The target is a bacterial RelE/ParE family toxin from a type II toxin-antitoxin system.

Target sequence: MIGIQWRTKALRQLKKIADQGQREKIFAAVDELRSFPDCRNVKKLKGRDQYRLRVGKWRVIFTKSLEILYIEEVKRRDEHTN

Starting nanobody, numbered sequentially along the chain: QVQLQESGGGLVQAGGSLRLSCTASGRTSSIATMGWFRQAPGKEREFVATVVEVVGRTDYADSVKGRFTISRDNAKNTVYLQMNSLKPEDTAVYYCAAGGGSYLDRVSEVLYWGQGTQVTVSS

Backbone model:
């Protein structure tokens, strides 16, 4: 089973989200990464050793080292058309 | 570096209650989850209860569900373990634990340990 470790930066970013429901949704979606690589809404970023998890209007950047996923950033997605 | 300091242990009769406290200090911004483990003489350290700081999710070992309650005071970086209906089998050294992951129900997930506080439940 893959371990999940939050970087201090990502925890701070999550805590700054004012809406508790959004924080809970993001946290729950990150918990489901225990099934990595068999996960929905995940994309490996080309040219980088990083992955992106999409959660509604948020994106979560994570990296993998050995059997641990490191949650690096939680950011609002830029606007995007369809 | 994070330091964890427990308090509240002691001797209590079966059926009684105790409340343990653990305060975290130092670089606490790296902590995602806090909890409690315990170790009885001659046994391995086992999971008791955990709470996720940012969302308040709690989890308990089956042996303590319904009797123990974990809670936290974010302003003080403190977690509490309210232990009710205590049994002689609950006798152990109770350790505060902290980690950076979403889960803290295995010893391998613990980054920081407290020094431990003795709980003794007499019949």
């Amino acid at each position: 089973m893959i371990g999940i470790q939050w970087r201090t930066k990502a925890l701070r970013q999550l805590k700054k989200i004012a809406d508790q429901g959004q924080r809970e949704k993001i946290f729950a979606a990150v918990d489901e990464l225990r099934s990595f690589p068999d996960c929905r809404n995940v994309k490996k970023l080309k040219g980088r050793d990083q992955y992106r998890l999409r959660v509604g209007k948020w994106r979560v950047i994570f990296t993998k080292s050995l059997e641990i996923l490191y949650i690096e950033e939680v950011k609002r997605r830029d606007e995007h058309t369809n | 570096q994070v330091q964890l300091q427990e308090s509240g242990g002691g001797l209590v009769q079966a059926g009684g209650s105790l409340r343990l406290s653990c305060t975290a200090s130092g670089r606490t911004s790296s902590i995602a989850t806090m909890g409690w483990f315990r170790q009885a003489p001659g046994k391995e350290r086992e999971f008791v209860a955990t709470v996720v700081e940012v969302v308040g999710r709690t989890d308990y070992a089956d042996s303590v569900k319904g009797r123990f309650t974990i809670s936290r005071d974010n302003a003080k970086n403190t977690v509490y373990l309210q232990m009710n209906s205590l049994k002689p089998e609950d006798t152990a050294v109770y350790y505060c634990a902290a980690g950076g992951g979403s889960y803290l129900d295995r010893v391998s997930e613990v980054l920081y340990w407290g020094q431990g506080t003795q709980v003794t439940v007499s019949s």

All structures and binding effects described here are predicted by computation, and none has been measured in a laboratory.

The first candidate makes the change Y103N in the nanobody's CDR3. The starting design, which serves as the baseline, has no reliable placement on the target, so Tyr103 has no known partners. Computed binding is essentially unchanged. Trading the aromatic ring for a small amide leaves the placement just as uncertain, and the baseline stays.

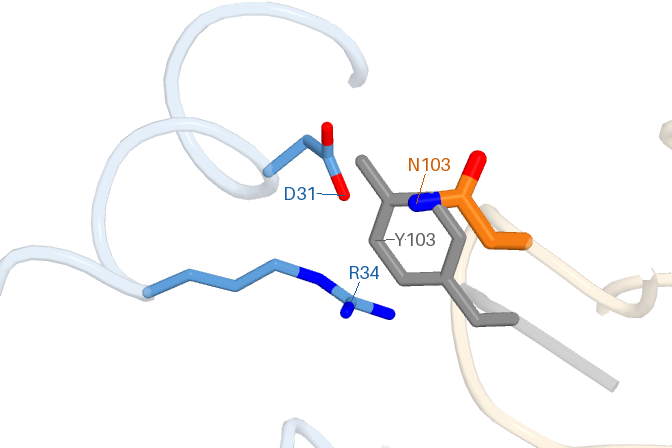
Y103N near target Asp31 and Arg34, with the old side chain in gray, the new one in orange and target residues in blue. Throughout, dashed lines are the polar contacts of just the one model drawn; the description keeps to bonds found in a majority of the models.

S102E and Y103L alter neighboring CDR3 residues, neither with assignable contacts. This candidate scores below the baseline. It adds a negative charge and removes a ring, but without a dependable model of the complex, the decline cannot be traced to either.

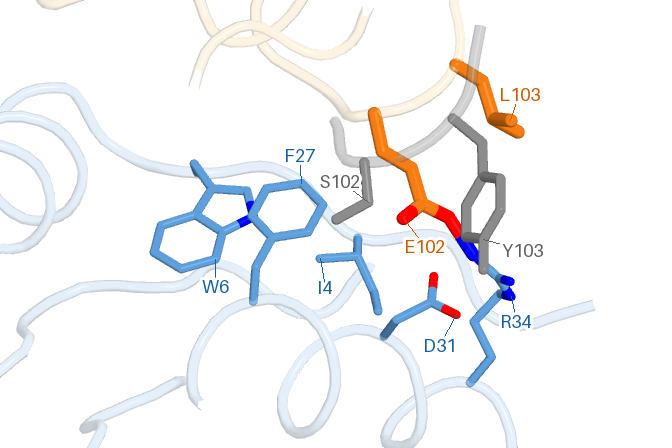
S102E and Y103L with target Ile4, Trp6, Phe27, Asp31 and Arg34.

In CDR2, where contacts are also unknown, E53Q and V55E neutralize one acidic side chain and introduce another nearby. Computed binding goes down. The nanobody still finds no settled position, so there is no structural explanation.

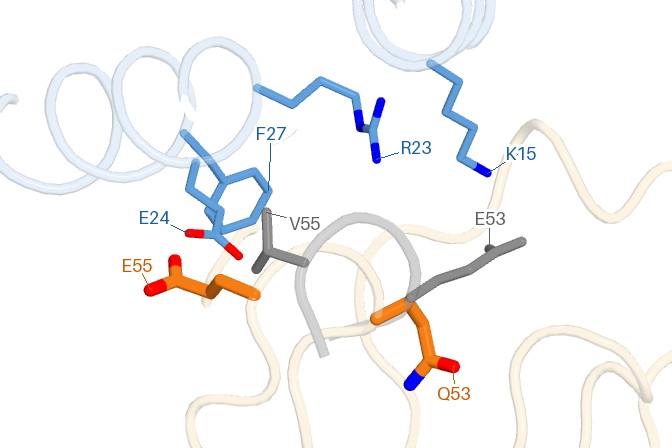
E53Q and V55E with target Lys15, Arg23, Glu24 and Phe27.

A32I in CDR1 and G101Q in CDR3 enlarge two small residues whose partners are undefined. The candidate scores level with the baseline. It too lacks a reliable placement, so the tie says little about how much room these positions have.

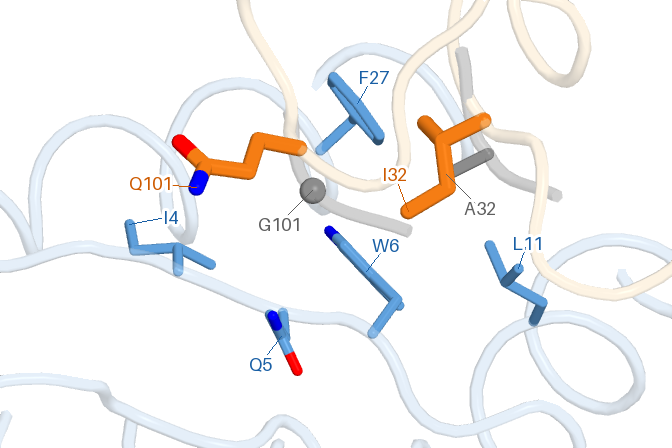
A32I and G101Q with target Ile4, Gln5, Trp6, Leu11 and Phe27.

The single change S102N replaces a CDR3 hydroxyl, again without known partners, with an amide. Computed binding goes up sharply, and this candidate becomes the baseline. A well-defined complex now appears, in which Asn102 rests against the target's Ile4 and Phe27 and hydrogen-bonds to its Trp6 and Asp31. An amide can both donate and accept hydrogen bonds, which probably helps it link the target's strand, bearing Trp6, to the helix bearing Asp31.

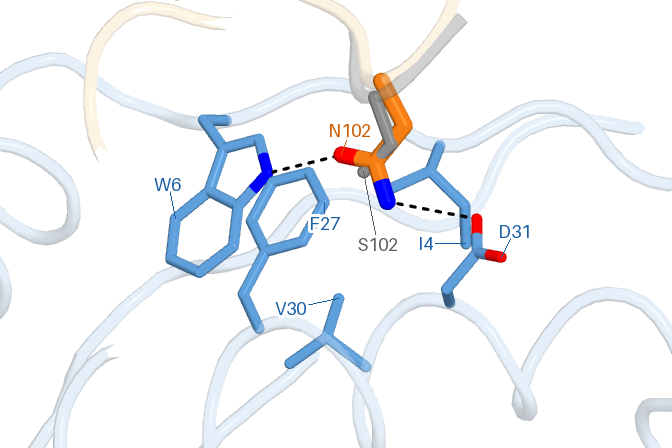
S102N with target Ile4, Trp6, Phe27, Val30 and Asp31.

The next candidate pairs T33P in CDR1 with V52I in CDR2. Thr33 has no lasting contact with the target, while Val52 lies against target Phe27. The pair is expected to reduce affinity. Ile52 keeps that contact, and Pro33 makes none. Elsewhere, the nanobody's Val54 and Asn102 gain hydrogen bonds to target Arg23 and Phe27, respectively, but its Ser29 lets go of target Arg12 and Asn102 leaves target Ile4. Either change may have shifted the loops.

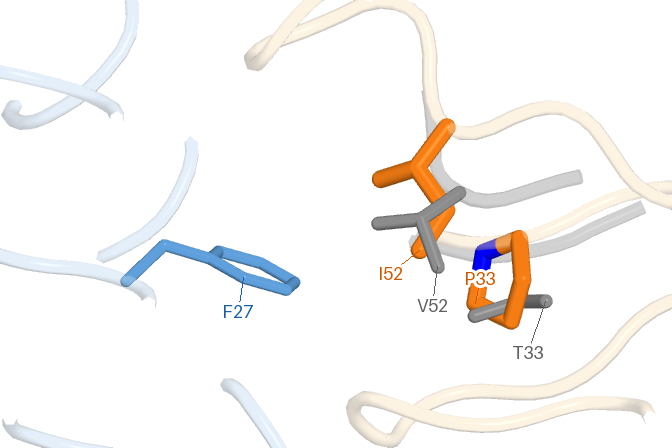
T33P and V52I, shown with target Phe27.

I31K puts a positive charge in CDR1, where Ile31 only grazes the target's Leu11 and Lys15. The candidate scores far below the baseline, and the complex can no longer be placed with confidence. A lysine would plausibly be repelled by target Lys15 and be a poor neighbor for Leu11. Even a lightly touching position can be sensitive to charge.

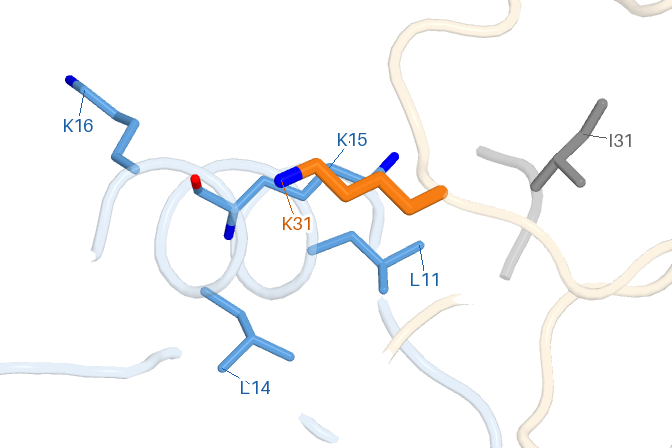
I31K overlaid on the baseline complex, with target Leu11, Leu14, Lys15 and Lys16.

G101N and Y103F both fall in CDR3. Gly101 brushes the target's Ile4 and Gln5, and Tyr103 both leans on and hydrogen-bonds to its Asp31 and Arg34. Computed binding goes down steeply. No reliable placement remains. The loop may need glycine's small size and flexibility beside the target strand, but the tyrosine hydroxyl disappears at the same time, and this candidate cannot separate the effects.

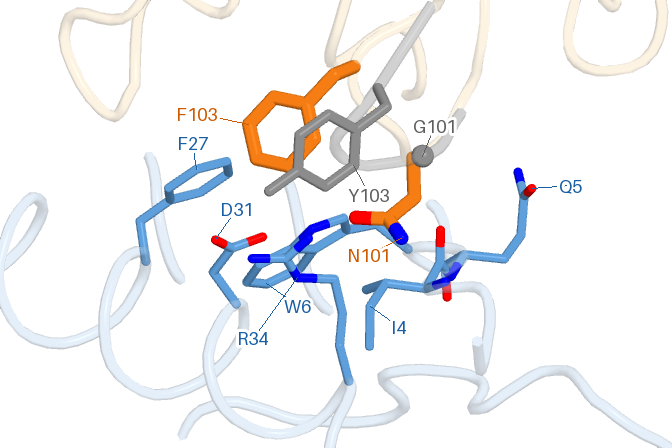
G101N and Y103F overlaid on the baseline complex, with target Ile4, Gln5, Trp6, Phe27, Asp31 and Arg34.

With E53L and L111D, CDR2 loses an acid and CDR3 gains one. Glu53 forms a salt bridge with target Lys15, and Leu111 just reaches target Gln5. Together the changes are expected to enhance affinity, and both enter the baseline. Leu53 has no steady partner, and Asp111 touches Gln5 as faintly as leucine did, so the contacts do not explain the gain. The salt bridge appears dispensable, as exposed ones often are.

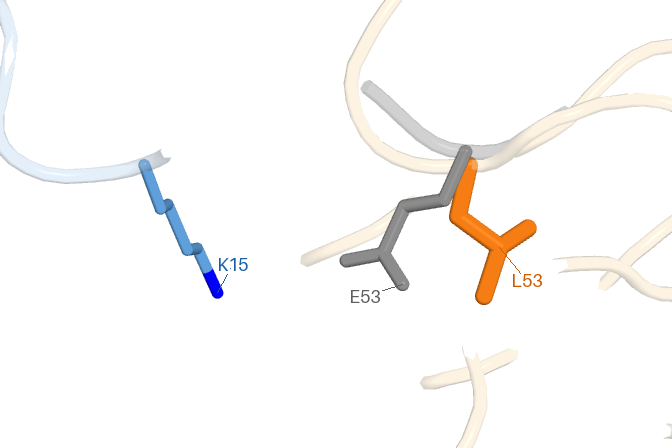
E53L with target Lys15.

N102Y places a large ring where Asn102 hydrogen-bonds to the target's Trp6 and Asp31 and sits against its Ile4 and Phe27. A large drop puts this candidate below the baseline. The model loses its defined binding position. Tyrosine is probably too bulky for the space, and its distant hydroxyl is unlikely to reproduce the amide's bonds.

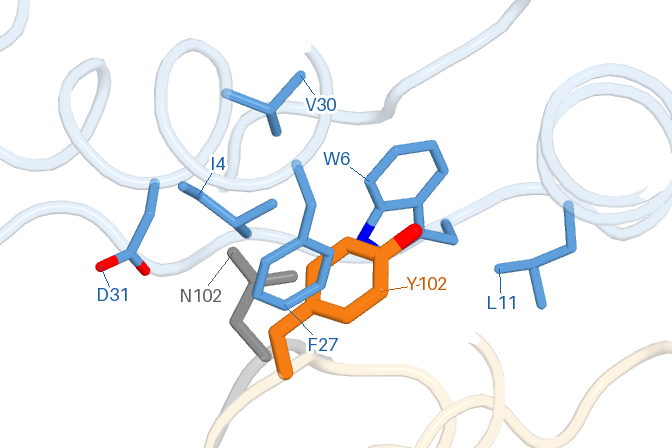
N102Y overlaid on the baseline complex, with target Ile4, Trp6, Leu11, Phe27, Val30 and Asp31.

S29D in CDR1 comes with V54L in CDR2. Ser29 touches and hydrogen-bonds to target Arg12, while Val54 lies against target Leu14 and Lys15. Computed binding goes up, and both changes are carried forward. Asp29 forms a salt bridge with Arg12 and also meets target Thr8. Leu54 retains valine's contacts and adds a backbone hydrogen bond to target Arg23. An acid suits the basic helix, and a longer hydrophobic side chain suits Leu14, so either or both may contribute.

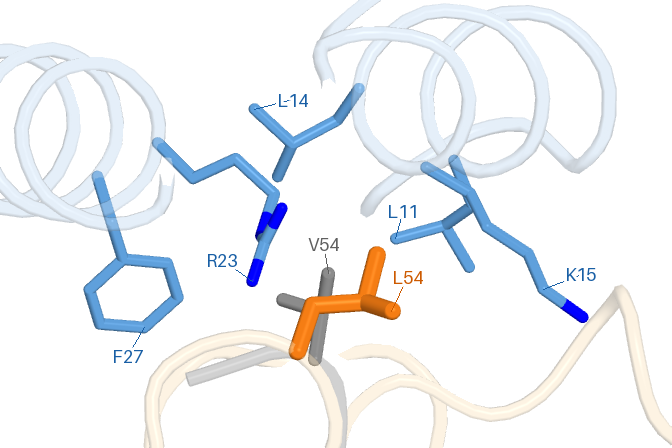
V54L with target Leu11, Leu14, Lys15, Arg23 and Phe27.

The following candidate combines V52F with Y103F. Val52 touches only target Phe27, and Tyr103 still engages target Asp31 and Arg34. It scores above the baseline and replaces it. Phe52 spans the target's Trp6, Leu14 and Phe27, while Phe103 trades its polar partners for Phe27. The nanobody's Ala32 now meets Trp6, and its Arg57 gives up a salt bridge with target Asp31 to lie against Phe27. Better coverage of this hydrophobic patch likely outweighs the lost polar bonds and a new, close approach of nanobody Arg27 to the like-charged target Arg12. Since Y103F is tolerated here, suspicion for the earlier collapse shifts toward G101N, although the backgrounds differ.

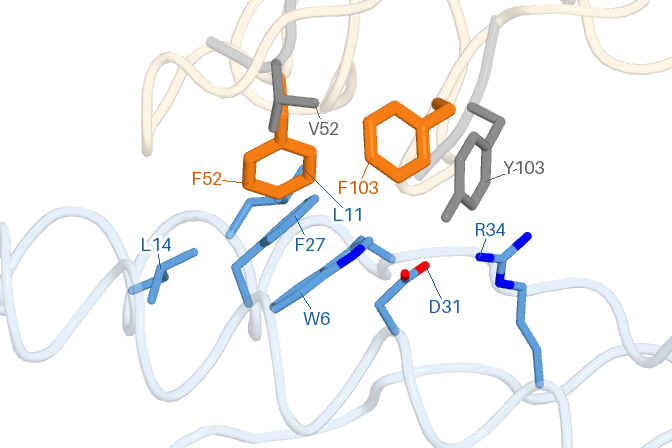
V52F and Y103F with target Trp6, Leu11, Leu14, Phe27, Asp31 and Arg34.

F52W enlarges the ring that covers target Trp6, Leu14 and Phe27, and G100D adds a side chain to the CDR3 glycine whose backbone hydrogen-bonds to the backbone of Trp6. The combination is expected to reduce affinity greatly. The placement becomes uncertain. Tryptophan may overfill the patch, or aspartate may disturb the close approach of the two backbones.

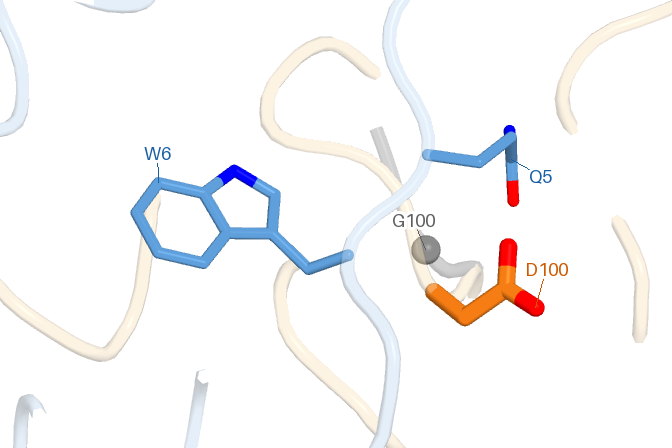
G100D overlaid on the baseline complex, with target Gln5 and Trp6.

L54V and N102S restore two starting residues. In the baseline, Leu54 contacts the target's Leu11, Leu14 and Lys15 and bonds through the backbone to its Arg23, while Asn102 engages its Trp6, Asp31 and Phe27. Computed binding goes down. Val54 loses Leu11 and Arg23. Ser102 keeps Trp6 and Phe27 and adds contact and a backbone bond with target Ile4, but no longer bonds to Asp31. The nanobody's Phe103 also slides from Phe27 toward target Asp31 and Arg34. The shorter side chains probably reach less well, though the complex stays defined, so asparagine is not indispensable in this background.

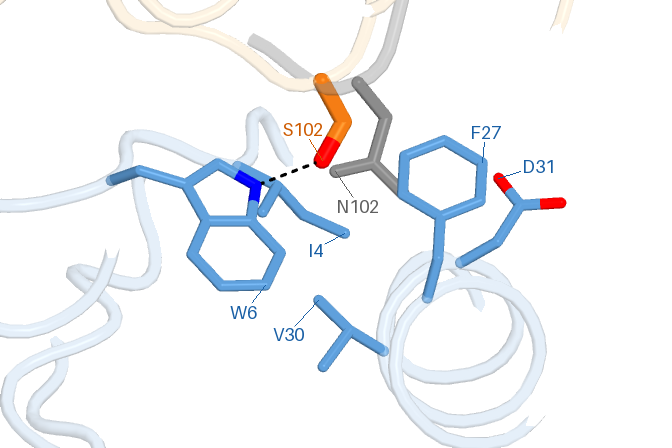
N102S with target Ile4, Trp6, Phe27, Val30 and Asp31.

D29E and V55L each lengthen a side chain by one carbon. Asp29 touches target Thr8 and pairs with Arg12. Val55 rests on the target's Arg23, Glu24 and Phe27, with a backbone hydrogen bond to its Gln20. The candidate scores below the baseline. Glu29 keeps Thr8 but loses the salt bridge, and Leu55 keeps its packing but loses the Gln20 bond. The bond from nanobody Leu54 to Arg23 also goes. Easing the repulsion between nanobody Arg27 and target Arg12 does not compensate, which suggests that length matters even when chemistry is conserved.

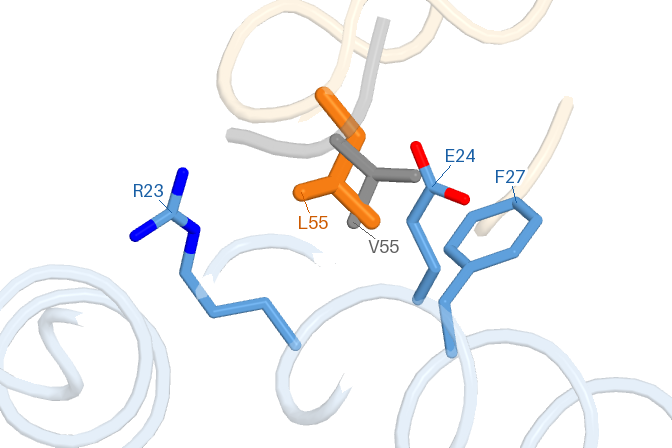
V55L with target Arg23, Glu24 and Phe27.

A32R replaces the CDR1 alanine tucked against target Trp6 and Leu11, while V55T alters the valine that meets target Gln20, Arg23, Glu24 and Phe27. Computed binding goes down by a wide margin. No dependable complex emerges. A long, charged arginine is an unlikely fit for a small hydrophobic space, and threonine makes a packing surface more polar, so both changes are suspect.

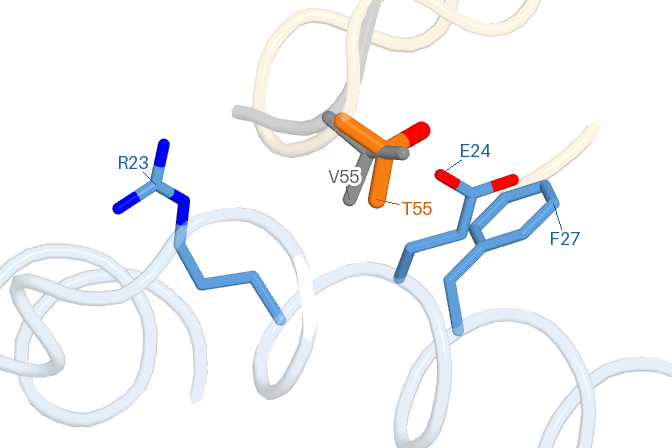
V55T overlaid on the baseline complex, with target Arg23, Glu24 and Phe27.

Next come F52R, at the ring contacting target Trp6, Leu14 and Phe27, and G101I, at the glycine that skims target Ile4, Gln5 and Trp6. They are expected to reduce affinity severely. The model cannot settle on a placement. Arginine would bring charge into the hydrophobic patch, and isoleucine could crowd the target strand, but neither is tested alone.

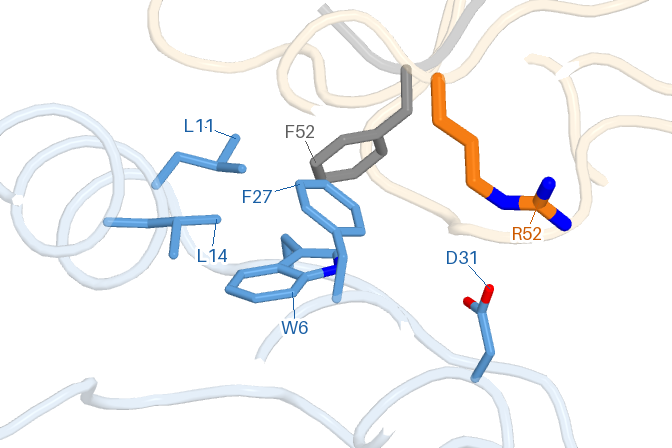
F52R with target Trp6, Leu11, Leu14, Phe27 and Asp31.

R57L and D111T each remove a charge. Arg57 in CDR2 lies against target Phe27, and Asp111 has only a glancing contact with target Gln5. This candidate scores below the baseline. Leu57 still touches Phe27, while Thr111 has no persistent partner. These small differences do not clearly account for the decline, although arginine's charge may suit a helix that carries Glu24 and Asp31.

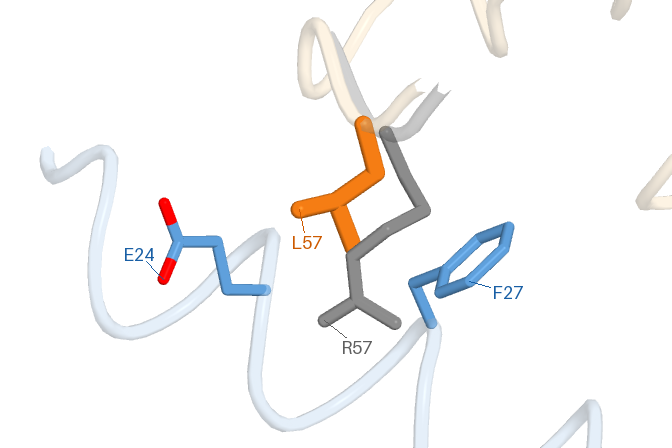
R57L with target Glu24 and Phe27.

S30V and A32P both lie in CDR1, where Ser30 lightly touches target Thr8 and Leu11 and Ala32 sits against target Trp6 and Leu11. Computed binding goes down. Val30 and Pro32 keep the same partners, but the nanobody's Asp29 loses contact with Thr8. The more constrained residues may subtly reshape the loop, and the baseline is retained.

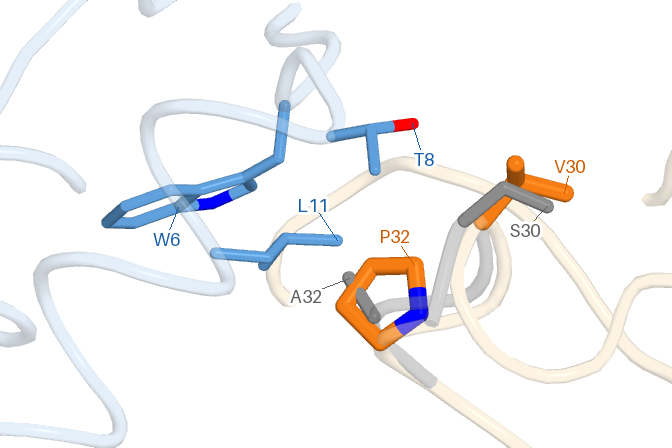
S30V and A32P with target Trp6, Thr8 and Leu11.

The best design overall carries S29D, V52F, E53L, V54L, S102N, Y103F and L111D. It scores far above the starting nanobody and has a confidently predicted interface.

Final sequence: QVQLQESGGGLVQAGGSLRLSCTASGRTDSIATMGWFRQAPGKEREFVATVFLLVGRTDYADSVKGRFTISRDNAKNTVYLQMNSLKPEDTAVYYCAAGGGNFLDRVSEVDYWGQGTQVTVSS

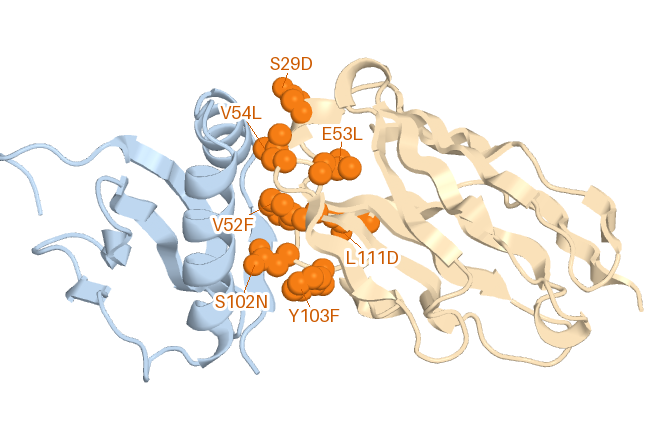
The final complex, with the target in pale blue, the nanobody in pale orange and the changed side chains as orange spheres.

The predictions favor a binder that covers the target's hydrophobic patch of Trp6, Leu11, Leu14 and Phe27 with side chains of closely matched size. On the nanobody, that means phenylalanine at 52 and 103, leucine at 54, valine at 55 and a small alanine at 32, with Arg57 also lying against Phe27. Polar bonds appear to fix the arrangement. The backbone of Gly100 pairs with target Trp6, a compact amide at 102 links target Trp6 and Asp31, and a short acid at 29 meets target Arg12. Backbone bonds at 54 and 55 reach target Arg23 and Gln20, respectively. The salt bridges from positions 53 and 57 seem expendable.

The clearest things to avoid, each tested alone, are lysine at 31 and a bulky tyrosine at 102. Evidence from paired changes also argues against replacing Gly100 or Gly101, putting arginine at 32 or 52, enlarging 52 to tryptophan, lengthening 29 or 55, making 55 polar and introducing proline into CDR1.